Scientist: The target is an anti-sigma factor from an unclassified Bosea: MTGSARDTLLARDLLSAHLRSLQQESPIQVASSDAHTVKPWFAGKVDFSPEVRDLAAQGYPLLGGRLDTIAGRRVGVLVYKRRLHLINVFAWASDAPDTAPALTKRNGYNLLSWTRGGVVYTAVSDLDGDELKQLSQML

The starting nanobody, numbered sequentially, is: QVQLVESGGGLVQSGDSLRLSCTASGRISGFNIMGWYRQAPGKRRELVADIFIRDIPHYADSVKGRFTISRDNTKDTVYLQMNSLKPEDTAVYYCNAHIWSRRASYWGKGTQVTVSS

In silico complex, binder last:
């Protein structure tokens, strides 16, 4: 399977997970803006430690975290907001080298992916792509 | 389709308290965000406080420790308790409610708060 076909399927699965979270009563399982609460909540639930930061002073408050499944794999999700937009940052462990953020657009949503420190992150939101890139630079 | 009705504004003196309330009515419920914005003459509308889902509040720095936001989800009602009011808090206060899945935001007509020295 080539990277382009895999990337297309992954983007579909990520967007689908994002859209489902918008229709649930709550998109979070650990409701906290405190990174010292959210980060350790993932311990024992996923096989990596995500970077978690409360960015409320920068206009990106942390709402909390949850677990989800992407392509049959358990992932962590960091839930942020920017103004009135919900942002899901999906995270999972990877052996891939660090990469700069790469933006894909799909059905009115932006998907921004990057790899840092052995973790793949993908931020999904209807927020403007430049503002999603700003979030990725602050995590 | 949705009406937001604010109440509780008025004219008070510095150091006084006020409690604003806002109830959403209509066919739409289940707002993900309810909150308060304010606009002083010649200034942009700014966030005062909002509350996410059920109980996750955020505040502007200028009101932290003086204002408290709360929400009654059974009535689609949001409250703003404003203590230790200052002349700088003088503004029209607007209620806001938002639904992520609809990408829709609703606004009240506003209620005036005036704080005299």
């Amino acid at each position: 399977m080539t990277g382009s076909a895999r990337d297309t399927l992954l983007a579909r699965d990520l967007l689908s997970a994002h859209l489902r979270s918008l229709q649930q009563e709550s998109p979070i399982q650990v409701a906290s803006s405190d990174a010292h609460t959210v980060k350790p909540w993932f311990a024992g639930k996923v096989d990596f430690s995500p970077e978690v930061r409360d960015l409320a002073a920068q206009g990106y408050p942390l709402l909390g975290g949850r677990l989800d499944t992407i392509a049959g794999r358990r992932v962590g999700v960091l839930v942020y907001k920017r103004r009135l937009h919900l942002i899901n940052v999906f995270a999972w462990a990877s052996d891939a080298p660090d990469t700069a953020p790469a933006l894909t657009k799909r059905n009115g949503y932006n998907l921004l992916s990057w790899t840092r420190g052995g973790v793949v992150y993908t931020a999904v939101s209807d927020l403007d792509g430049d503002e999603l890139k700003q979030l990725s630079q602050m995590l | 389709q949705v009406q937001l009705v604010e109440s509780g504004g008025g004219l008070v003196q510095s150091g006084d308290s006020l409690r604003l309330s806002c109830t959403a009515s209509g066919r739409i419920s289940g707002f993900n965000i309810m909150g308060w914005y304010r606009q002083a003459p010649g200034k942009r509308r700014e966030l005062v406080a909002d509350i996410f889902i059920r109980d996750i509040p955020h505040y502007a720095d200028s009101v932290k420790g003086r204002f408290t936001i709360s929400r009654d989800n059974t009535k689609d009602t949001v409250y703003l308790q404003m203590n230790s009011l200052k002349p700088e808090d003088t503004a029209v206060y607007y209620c806001n409610a938002h639904i992520w899945s609809r990408r829709a935001s609703y606004w009240g007509k506003g209620t005036q708060v005036t704080v005299s020295s």

Colleague: All the structures and effects on binding here come from a model, not from measurement.

Scientist: The first step makes two swaps, F52L and S101A. The binder's Phe52, in CDR2, rests on the target's Leu63 and Lys81, while its Ser101, in CDR3, grazes Leu22 and Gln23. Is the change favourable?

Colleague: Yes, it is predicted to be, and it becomes the baseline. Leu52 keeps the same partners and Ala101 settles against Leu22, though the binder's Ile53 loses the target's Pro27. A methyl group may suit that leucine better than a hydroxyl does.

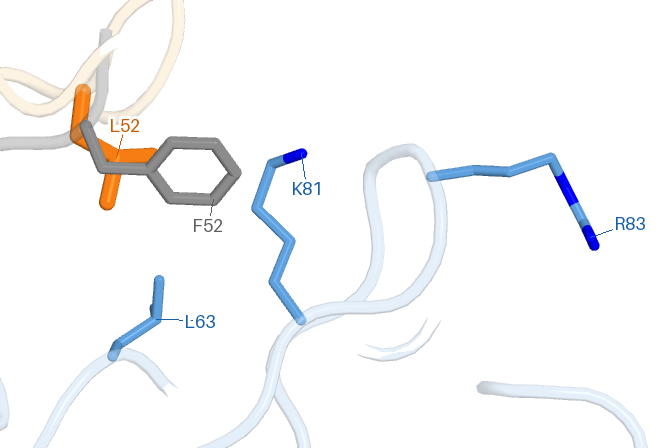
F52L near target Leu63 and Lys81, with the old side chain gray, the new one orange and target residues blue. Dashes in these pictures mark polar contacts in a single prediction; only those that persist from model to model count as bonds in the text.

Scientist: Any benefit from R54F with A101P? Arg54, in CDR2, lies against the target's Glu25 and Ser26, and Ala101 against Leu22.

Colleague: None, it's a large predicted liability, with no reliable binding pose. Proline may distort CDR3, or phenylalanine may sit poorly among polar neighbours.

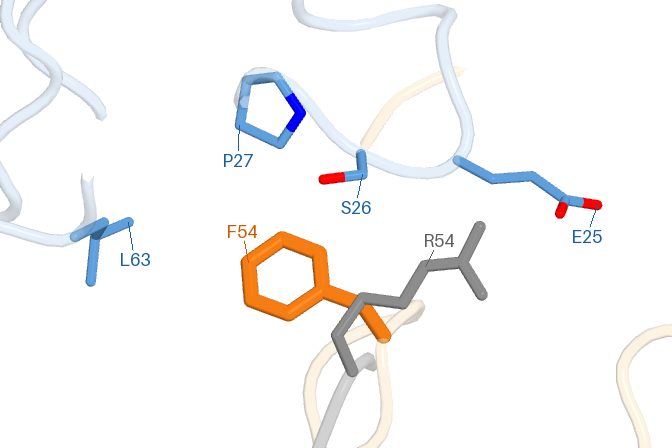
R54F near target Glu25 and Ser26.

Scientist: Weaker or stronger with I33P, I53V and S105M? Ile33, in CDR1, contacts the target's Lys81 and Leu84. Ile53 only brushes Glu25, and Ser105, in CDR3, brushes Leu84.

Colleague: Much weaker, by prediction, and the complex cannot be placed with confidence. Proline removes a backbone NH and could disturb CDR1, but the swaps can't be separated.

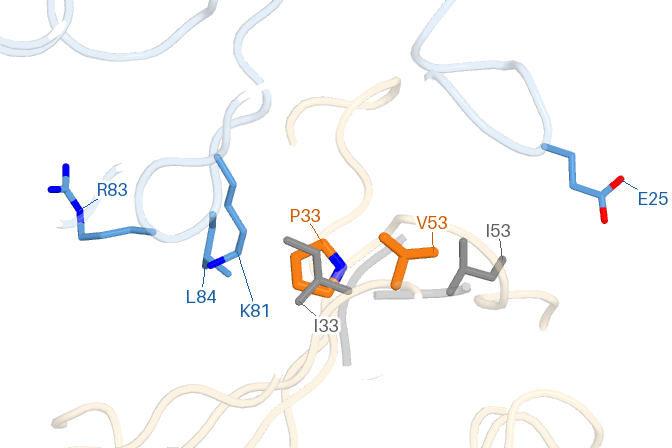
I33P and I53V near target Glu25, Lys81 and Leu84.

Scientist: How would you rate L52K with W100L? Leu52 touches the target's Leu63 and Lys81. Trp100, in CDR3, covers Leu22, Pro27 and Leu86 and hydrogen-bonds to the Leu84 backbone.

Colleague: Strongly negative, most likely, as no dependable pose emerges. Leucine lacks tryptophan's broad ring and NH donor, and a lysine beside the target's Lys81 could be repelled.

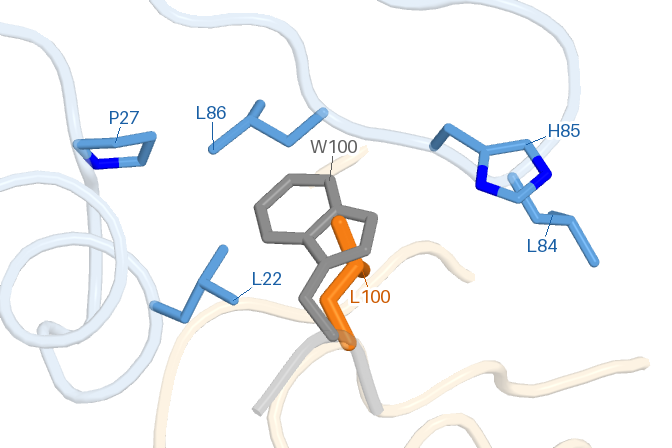
W100L near target Leu22, Pro27, Leu84 and Leu86.

Scientist: Do L52F, I53V and I56V, all in CDR2, tighten or loosen binding? Leu52 sits on the target's Leu63 and Lys81, while Ile53 skims Glu25 and Ile56 skims Ile28.

Colleague: They tighten it in the model, and all three carry forward. The restored Phe52 now meets Pro27, Ile28 and Leu63, and Val56 lies along Ala31, Ser32, Ser33 and Leu63. The binder's Arg54 gains a hydrogen bond to the Ile28 backbone, and its Trp100 reaches Leu63. The smaller valines may let the loop seat more closely.

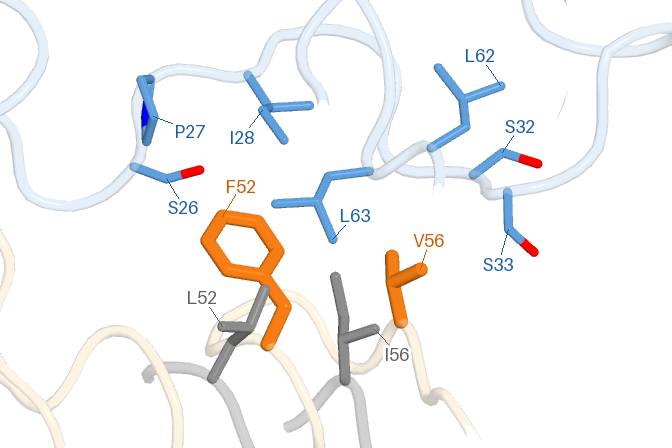
L52F and I56V near target Pro27, Ile28, Ser32, Ser33 and Leu63.

Scientist: Are D50E, N96D and H98T favourable? Asp50, in CDR2, forms a salt bridge with the target's Lys81. In CDR3, Asn96 hardly reaches Leu84, while His98 packs against it and hydrogen-bonds to its backbone.

Colleague: No, the prediction is very unfavourable, with no trustworthy pose. Glutamate keeps the charge but may overreach, and threonine may be too short to replace histidine.

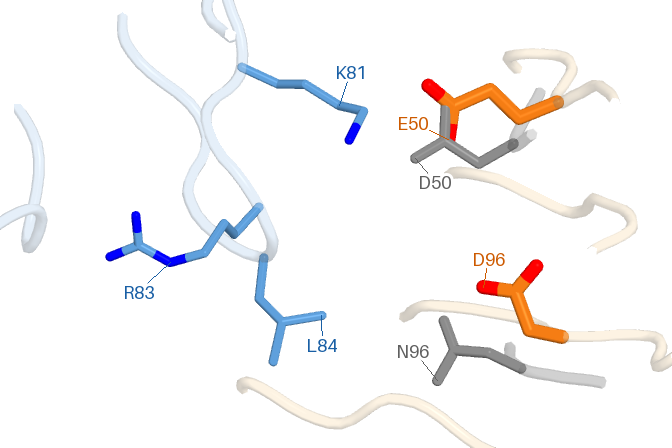
D50E and N96D near target Lys81 and Leu84.

Scientist: Is anything gained from N32L, I33Y and V56L? Asn32, in CDR1, grazes the target's Gln24 and Glu25, Ile33 touches Lys81, and Val56 contacts Ala31, Ser32, Ser33 and Leu63.

Colleague: No, a large loss is predicted. Leu32 finds no steady partner, Tyr33 touches Lys81 and Leu84, and Leu56 keeps only Ser32 and Leu63. The binder's Arg54 also loses its bond to Ile28, so the added bulk may displace CDR2.

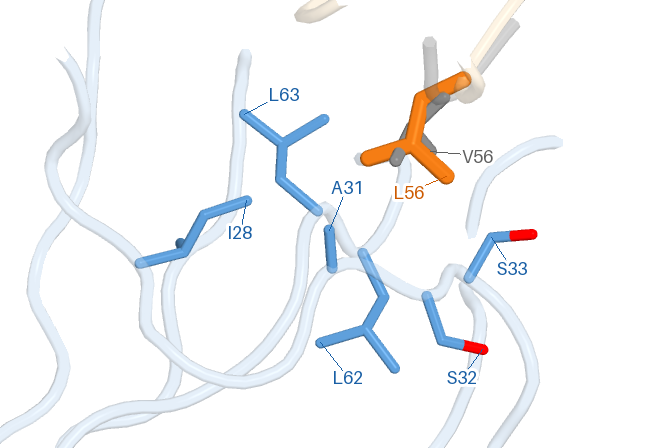
V56L near target Ala31, Ser32, Ser33 and Leu63.

Scientist: Stronger or weaker with R54A and H98Y? Arg54 lies on the target's Ser26 and Ala31 and bonds to the Ile28 backbone. His98 packs and hydrogen-bonds at Leu84.

Colleague: Far weaker, the model suggests, and the pose is unresolved. Alanine gives up arginine's reach, but tyrosine crowding Leu84 could equally be responsible.

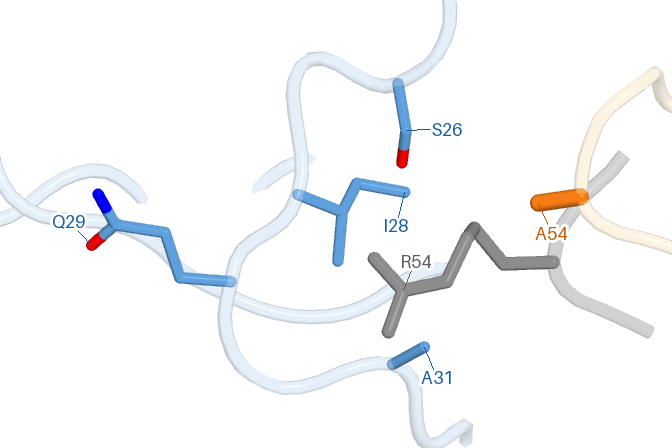
R54A near target Ser26, Ile28 and Ala31.

Scientist: Rate H58I with S105E for affinity. His58, in CDR2, rests on the target's Pro61, and Ser105 is just within reach of Leu84.

Colleague: Very negative, most likely. No convincing pose forms, so contacts can't explain it, though a charge beside a leucine could be costly.

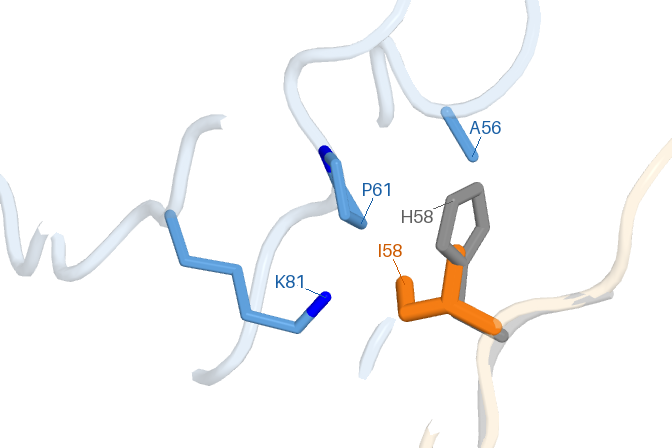
H58I, laid onto the earlier design's pose, near target Ala56, Pro61 and Lys81.

Scientist: Tighter or looser with P57A, H58D and R103N? Pro57, in CDR2, has no steady contact, and His58 touches the target's Pro61. Arg103, in CDR3, packs and hydrogen-bonds with Tyr109 and forms a salt bridge with Asp126.

Colleague: Tighter, by the look of the prediction, making this the baseline. Asp58 stays on Pro61, while Ala57 and Asn103 have no stable partners. The binder's Ala101 gains a backbone-to-backbone hydrogen bond with Leu22, and its Arg54 bonds to Ser33, though Val56 leaves Ala31 and Ser32. The loops may settle better overall, and the Asp126 salt bridge appears dispensable.

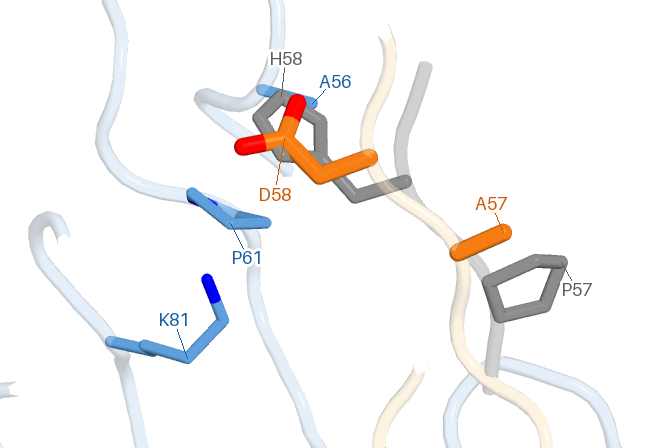
H58D and P57A near target Ala56, Pro61 and Lys81.

Scientist: Would F52Y with V53I be favourable? Phe52 nestles against the target's Pro27, Ile28 and Leu63, and Val53 grazes Glu25.

Colleague: No, it is predicted to be unfavourable. Tyr52 retains only Leu63, Ile53 makes no lasting contact, and the binder's Arg54 loses Ala31 and Ser33. The added hydroxyl may fit this nonpolar patch poorly.

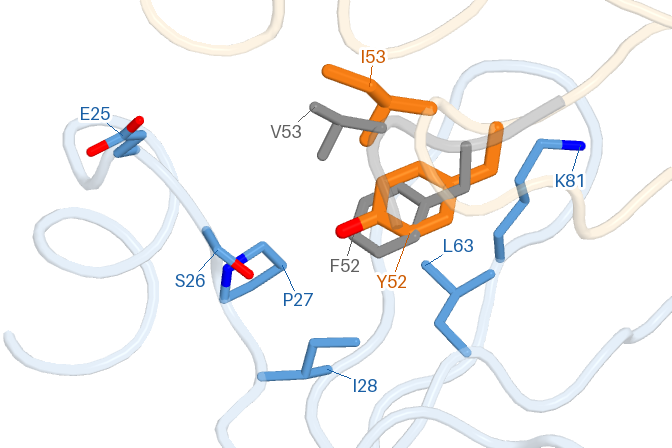
F52Y and V53I near target Glu25, Pro27, Ile28 and Leu63.

Scientist: Do I33D and W100F bring a benefit? Ile33 contacts the target's Lys81 and Leu84. Trp100 spans Leu22, Pro27, Leu63 and Leu86 and bonds to the Leu84 backbone.

Colleague: No, they're a major predicted liability. Asp33 forms a salt bridge with Lys81, but Phe100 moves toward Lys81, Leu84 and His85, keeping only Leu86 and losing the hydrogen bond. The binder's Phe31 gains backbone bonds to Leu22 and Gln24, which apparently don't compensate.

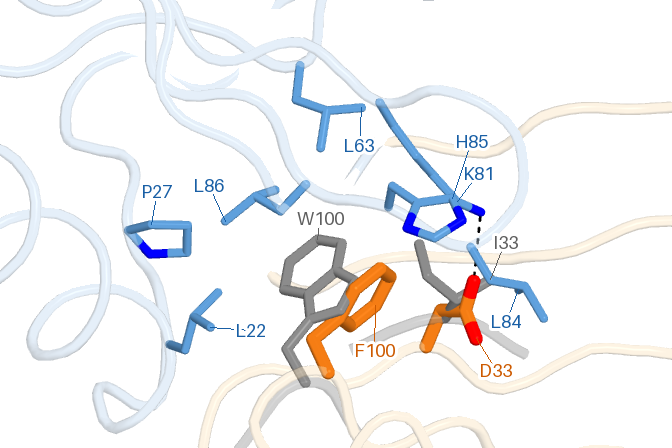
W100F and I33D near target Leu22, Lys81, Leu84 and Leu86.

Scientist: Weaker or stronger with F52Y, V56Y and W100L? Phe52, Val56 and Trp100 all meet the target's Leu63, with both rings also on Pro27.

Colleague: Much weaker in the model, and the pose shifts. Tyr56 hydrogen-bonds to the backbone of Ala31 and Ser32, but Tyr52 touches only Leu63 and Lys81, and Leu100 only Leu22 and Leu86. The hydrophobic cluster seems to come apart.

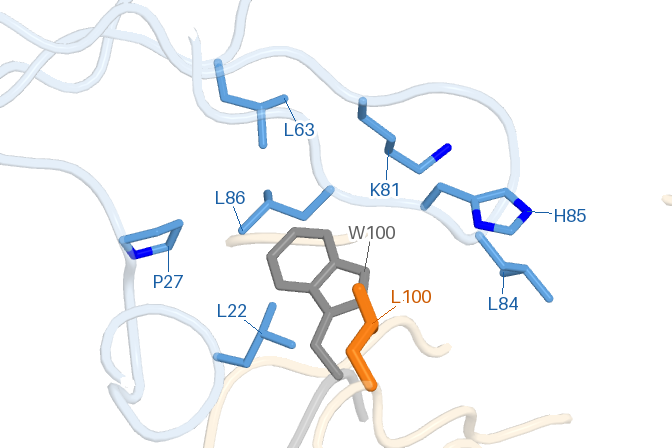
W100L near target Leu22, Pro27, Leu63 and Leu86.

Scientist: Positive, negative or null for V56D with W100F? Val56 leans on the target's Leu63, which Trp100 also touches while bonding to Leu84.

Colleague: Heavily negative, most likely. Asp56 scarcely reaches Leu63, and Phe100 sits on Leu84, His85 and Leu86 without the hydrogen bond. Both plausibly weaken the nonpolar packing around Leu63.

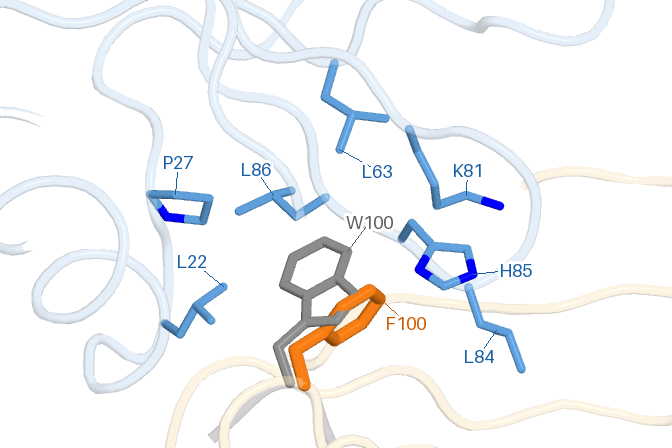
W100F near target Leu63, Leu84, His85 and Leu86.

Scientist: Do N96Y, H98Y and S105F tighten or loosen things? His98 packs against the target's Leu84, which Asn96 and Ser105 only brush.

Colleague: They are expected to loosen binding greatly, leaving no credible pose. There may be no room for so many large rings around one leucine.

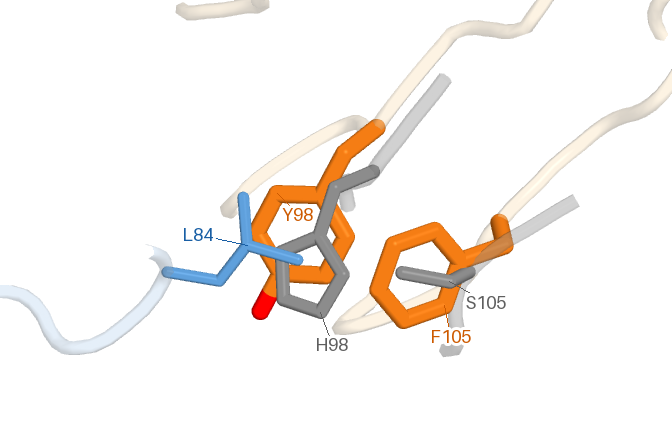
H98Y and S105F near target Leu84.

Scientist: Are R54G, D55G and A101S favourable? Arg54 touches the target's Ile28 and Ala31, bonds to Ser33 and pairs with Asp34. Its neighbour Asp55 grazes Ser33. Ala101 bonds to Leu22 and touches Gln23.

Colleague: They're about neutral in the prediction, so the baseline stays. Neither glycine holds a contact, while Ser101 keeps the Leu22 backbone bond and adds one to Gln23. That gain may offset the loss, or Arg54 may matter less than its contacts suggest.

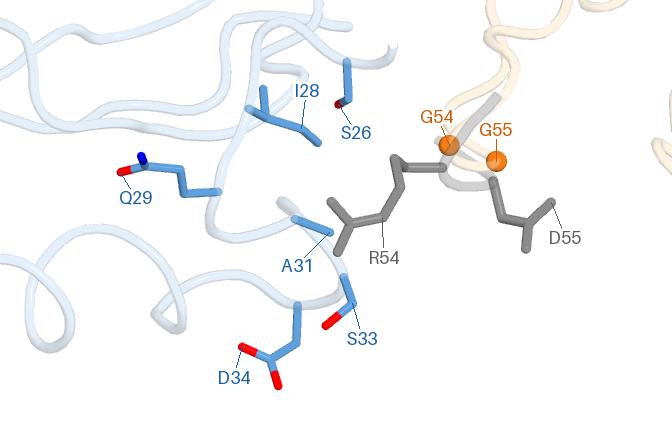
R54G and D55G near target Ile28, Ala31, Ser33 and Asp34.

Scientist: Any benefit from H98Y, W100Y and N103R? His98 rests on the target's Leu84, Trp100 spans the patch from Leu22 to Leu86, and Asn103 has no steady partner.

Colleague: None, the predicted harm is large and the pose moves. Tyr98 still touches Leu84, and Arg103 regains Asp126. Tyr100 keeps Leu86 and the Leu84 hydrogen bond but loses Leu22, Pro27 and Leu63, suggesting that tryptophan's breadth matters too.

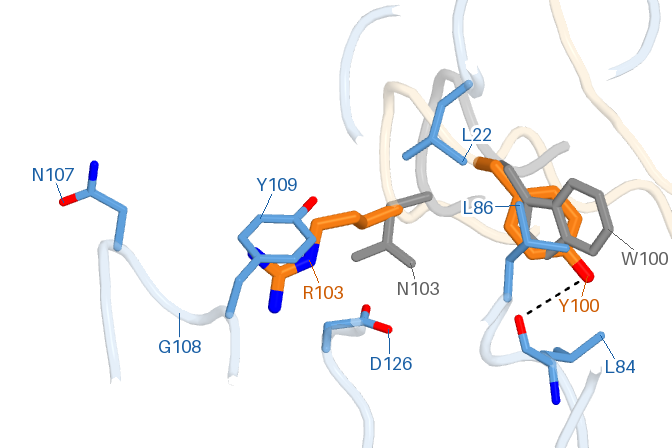
W100Y and N103R near target Leu22, Leu84, Leu86 and Asp126.

Scientist: Stronger or weaker with N32S, R54L and S105G? Asn32 skims the target's Gln24 and Glu25, Arg54 engages Ile28, Ala31, Ser33 and Asp34, and Ser105 skims Leu84.

Colleague: Far weaker, by prediction, with no reliable pose. Since glycine at 54 was tolerated, lost arginine contacts alone are an unlikely explanation. Altered loop shapes are possible, but the cause is unclear.

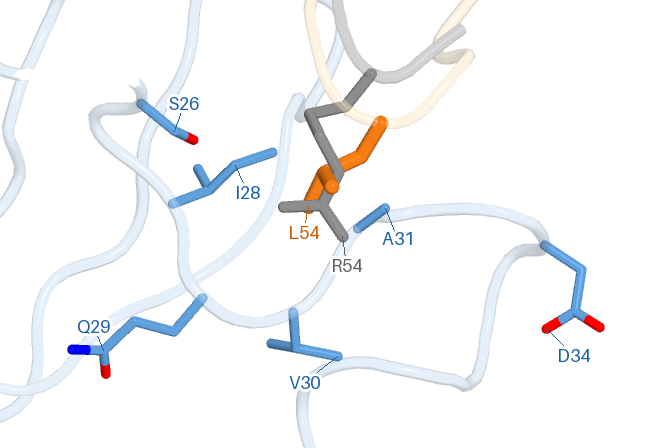
R54L near target Ile28, Ala31 and Asp34.

Scientist: Which design is best overall?

Colleague: The baseline from step ten, predicted to bind far better than the start, with a confidently modelled interface. It carries I53V, I56V, P57A, H58D, S101A and R103N: QVQLVESGGGLVQSGDSLRLSCTASGRISGFNIMGWYRQAPGKRRELVADIFVRDVADYADSVKGRFTISRDNTKDTVYLQMNSLKPEDTAVYYCNAHIWARNASYWGKGTQVTVSS

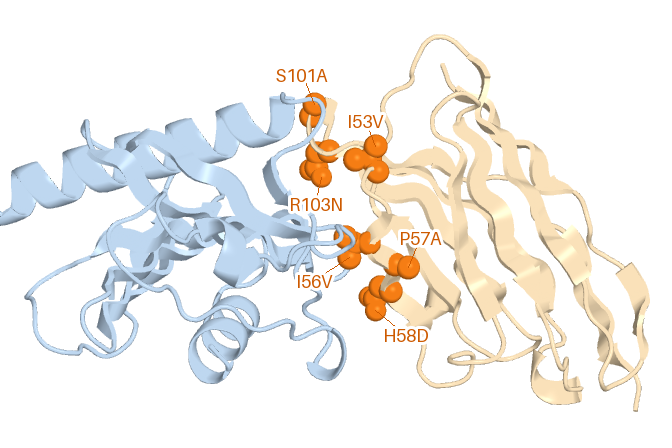
The final complex, with the target pale blue, the binder pale orange and side chains that differ from the start as orange spheres.

Scientist: So what does this target want from a binder?

Colleague: The predictions favour a hydrophobic cluster of the binder's Trp100, Phe52 and a compact Val56 over the target's Leu22, Pro27, Ile28, Leu63 and Leu86, with tryptophan also bonding to the Leu84 backbone. Around it, they favour the binder's Ile33 and His98 against Leu84, Asp50 paired with Lys81, Asp58 by Pro61, and alanine or serine at 101 for a backbone bond to Leu22. Arg54 and Arg103 appear replaceable in the right company.

They argue against replacing Trp100, His98 or Ser105, and against tyrosine at 52, bulk or charge at 56, and proline at 33 or 101. Every swap came with others, so these preferences are inferences, best supported where several variants agree, as at Trp100.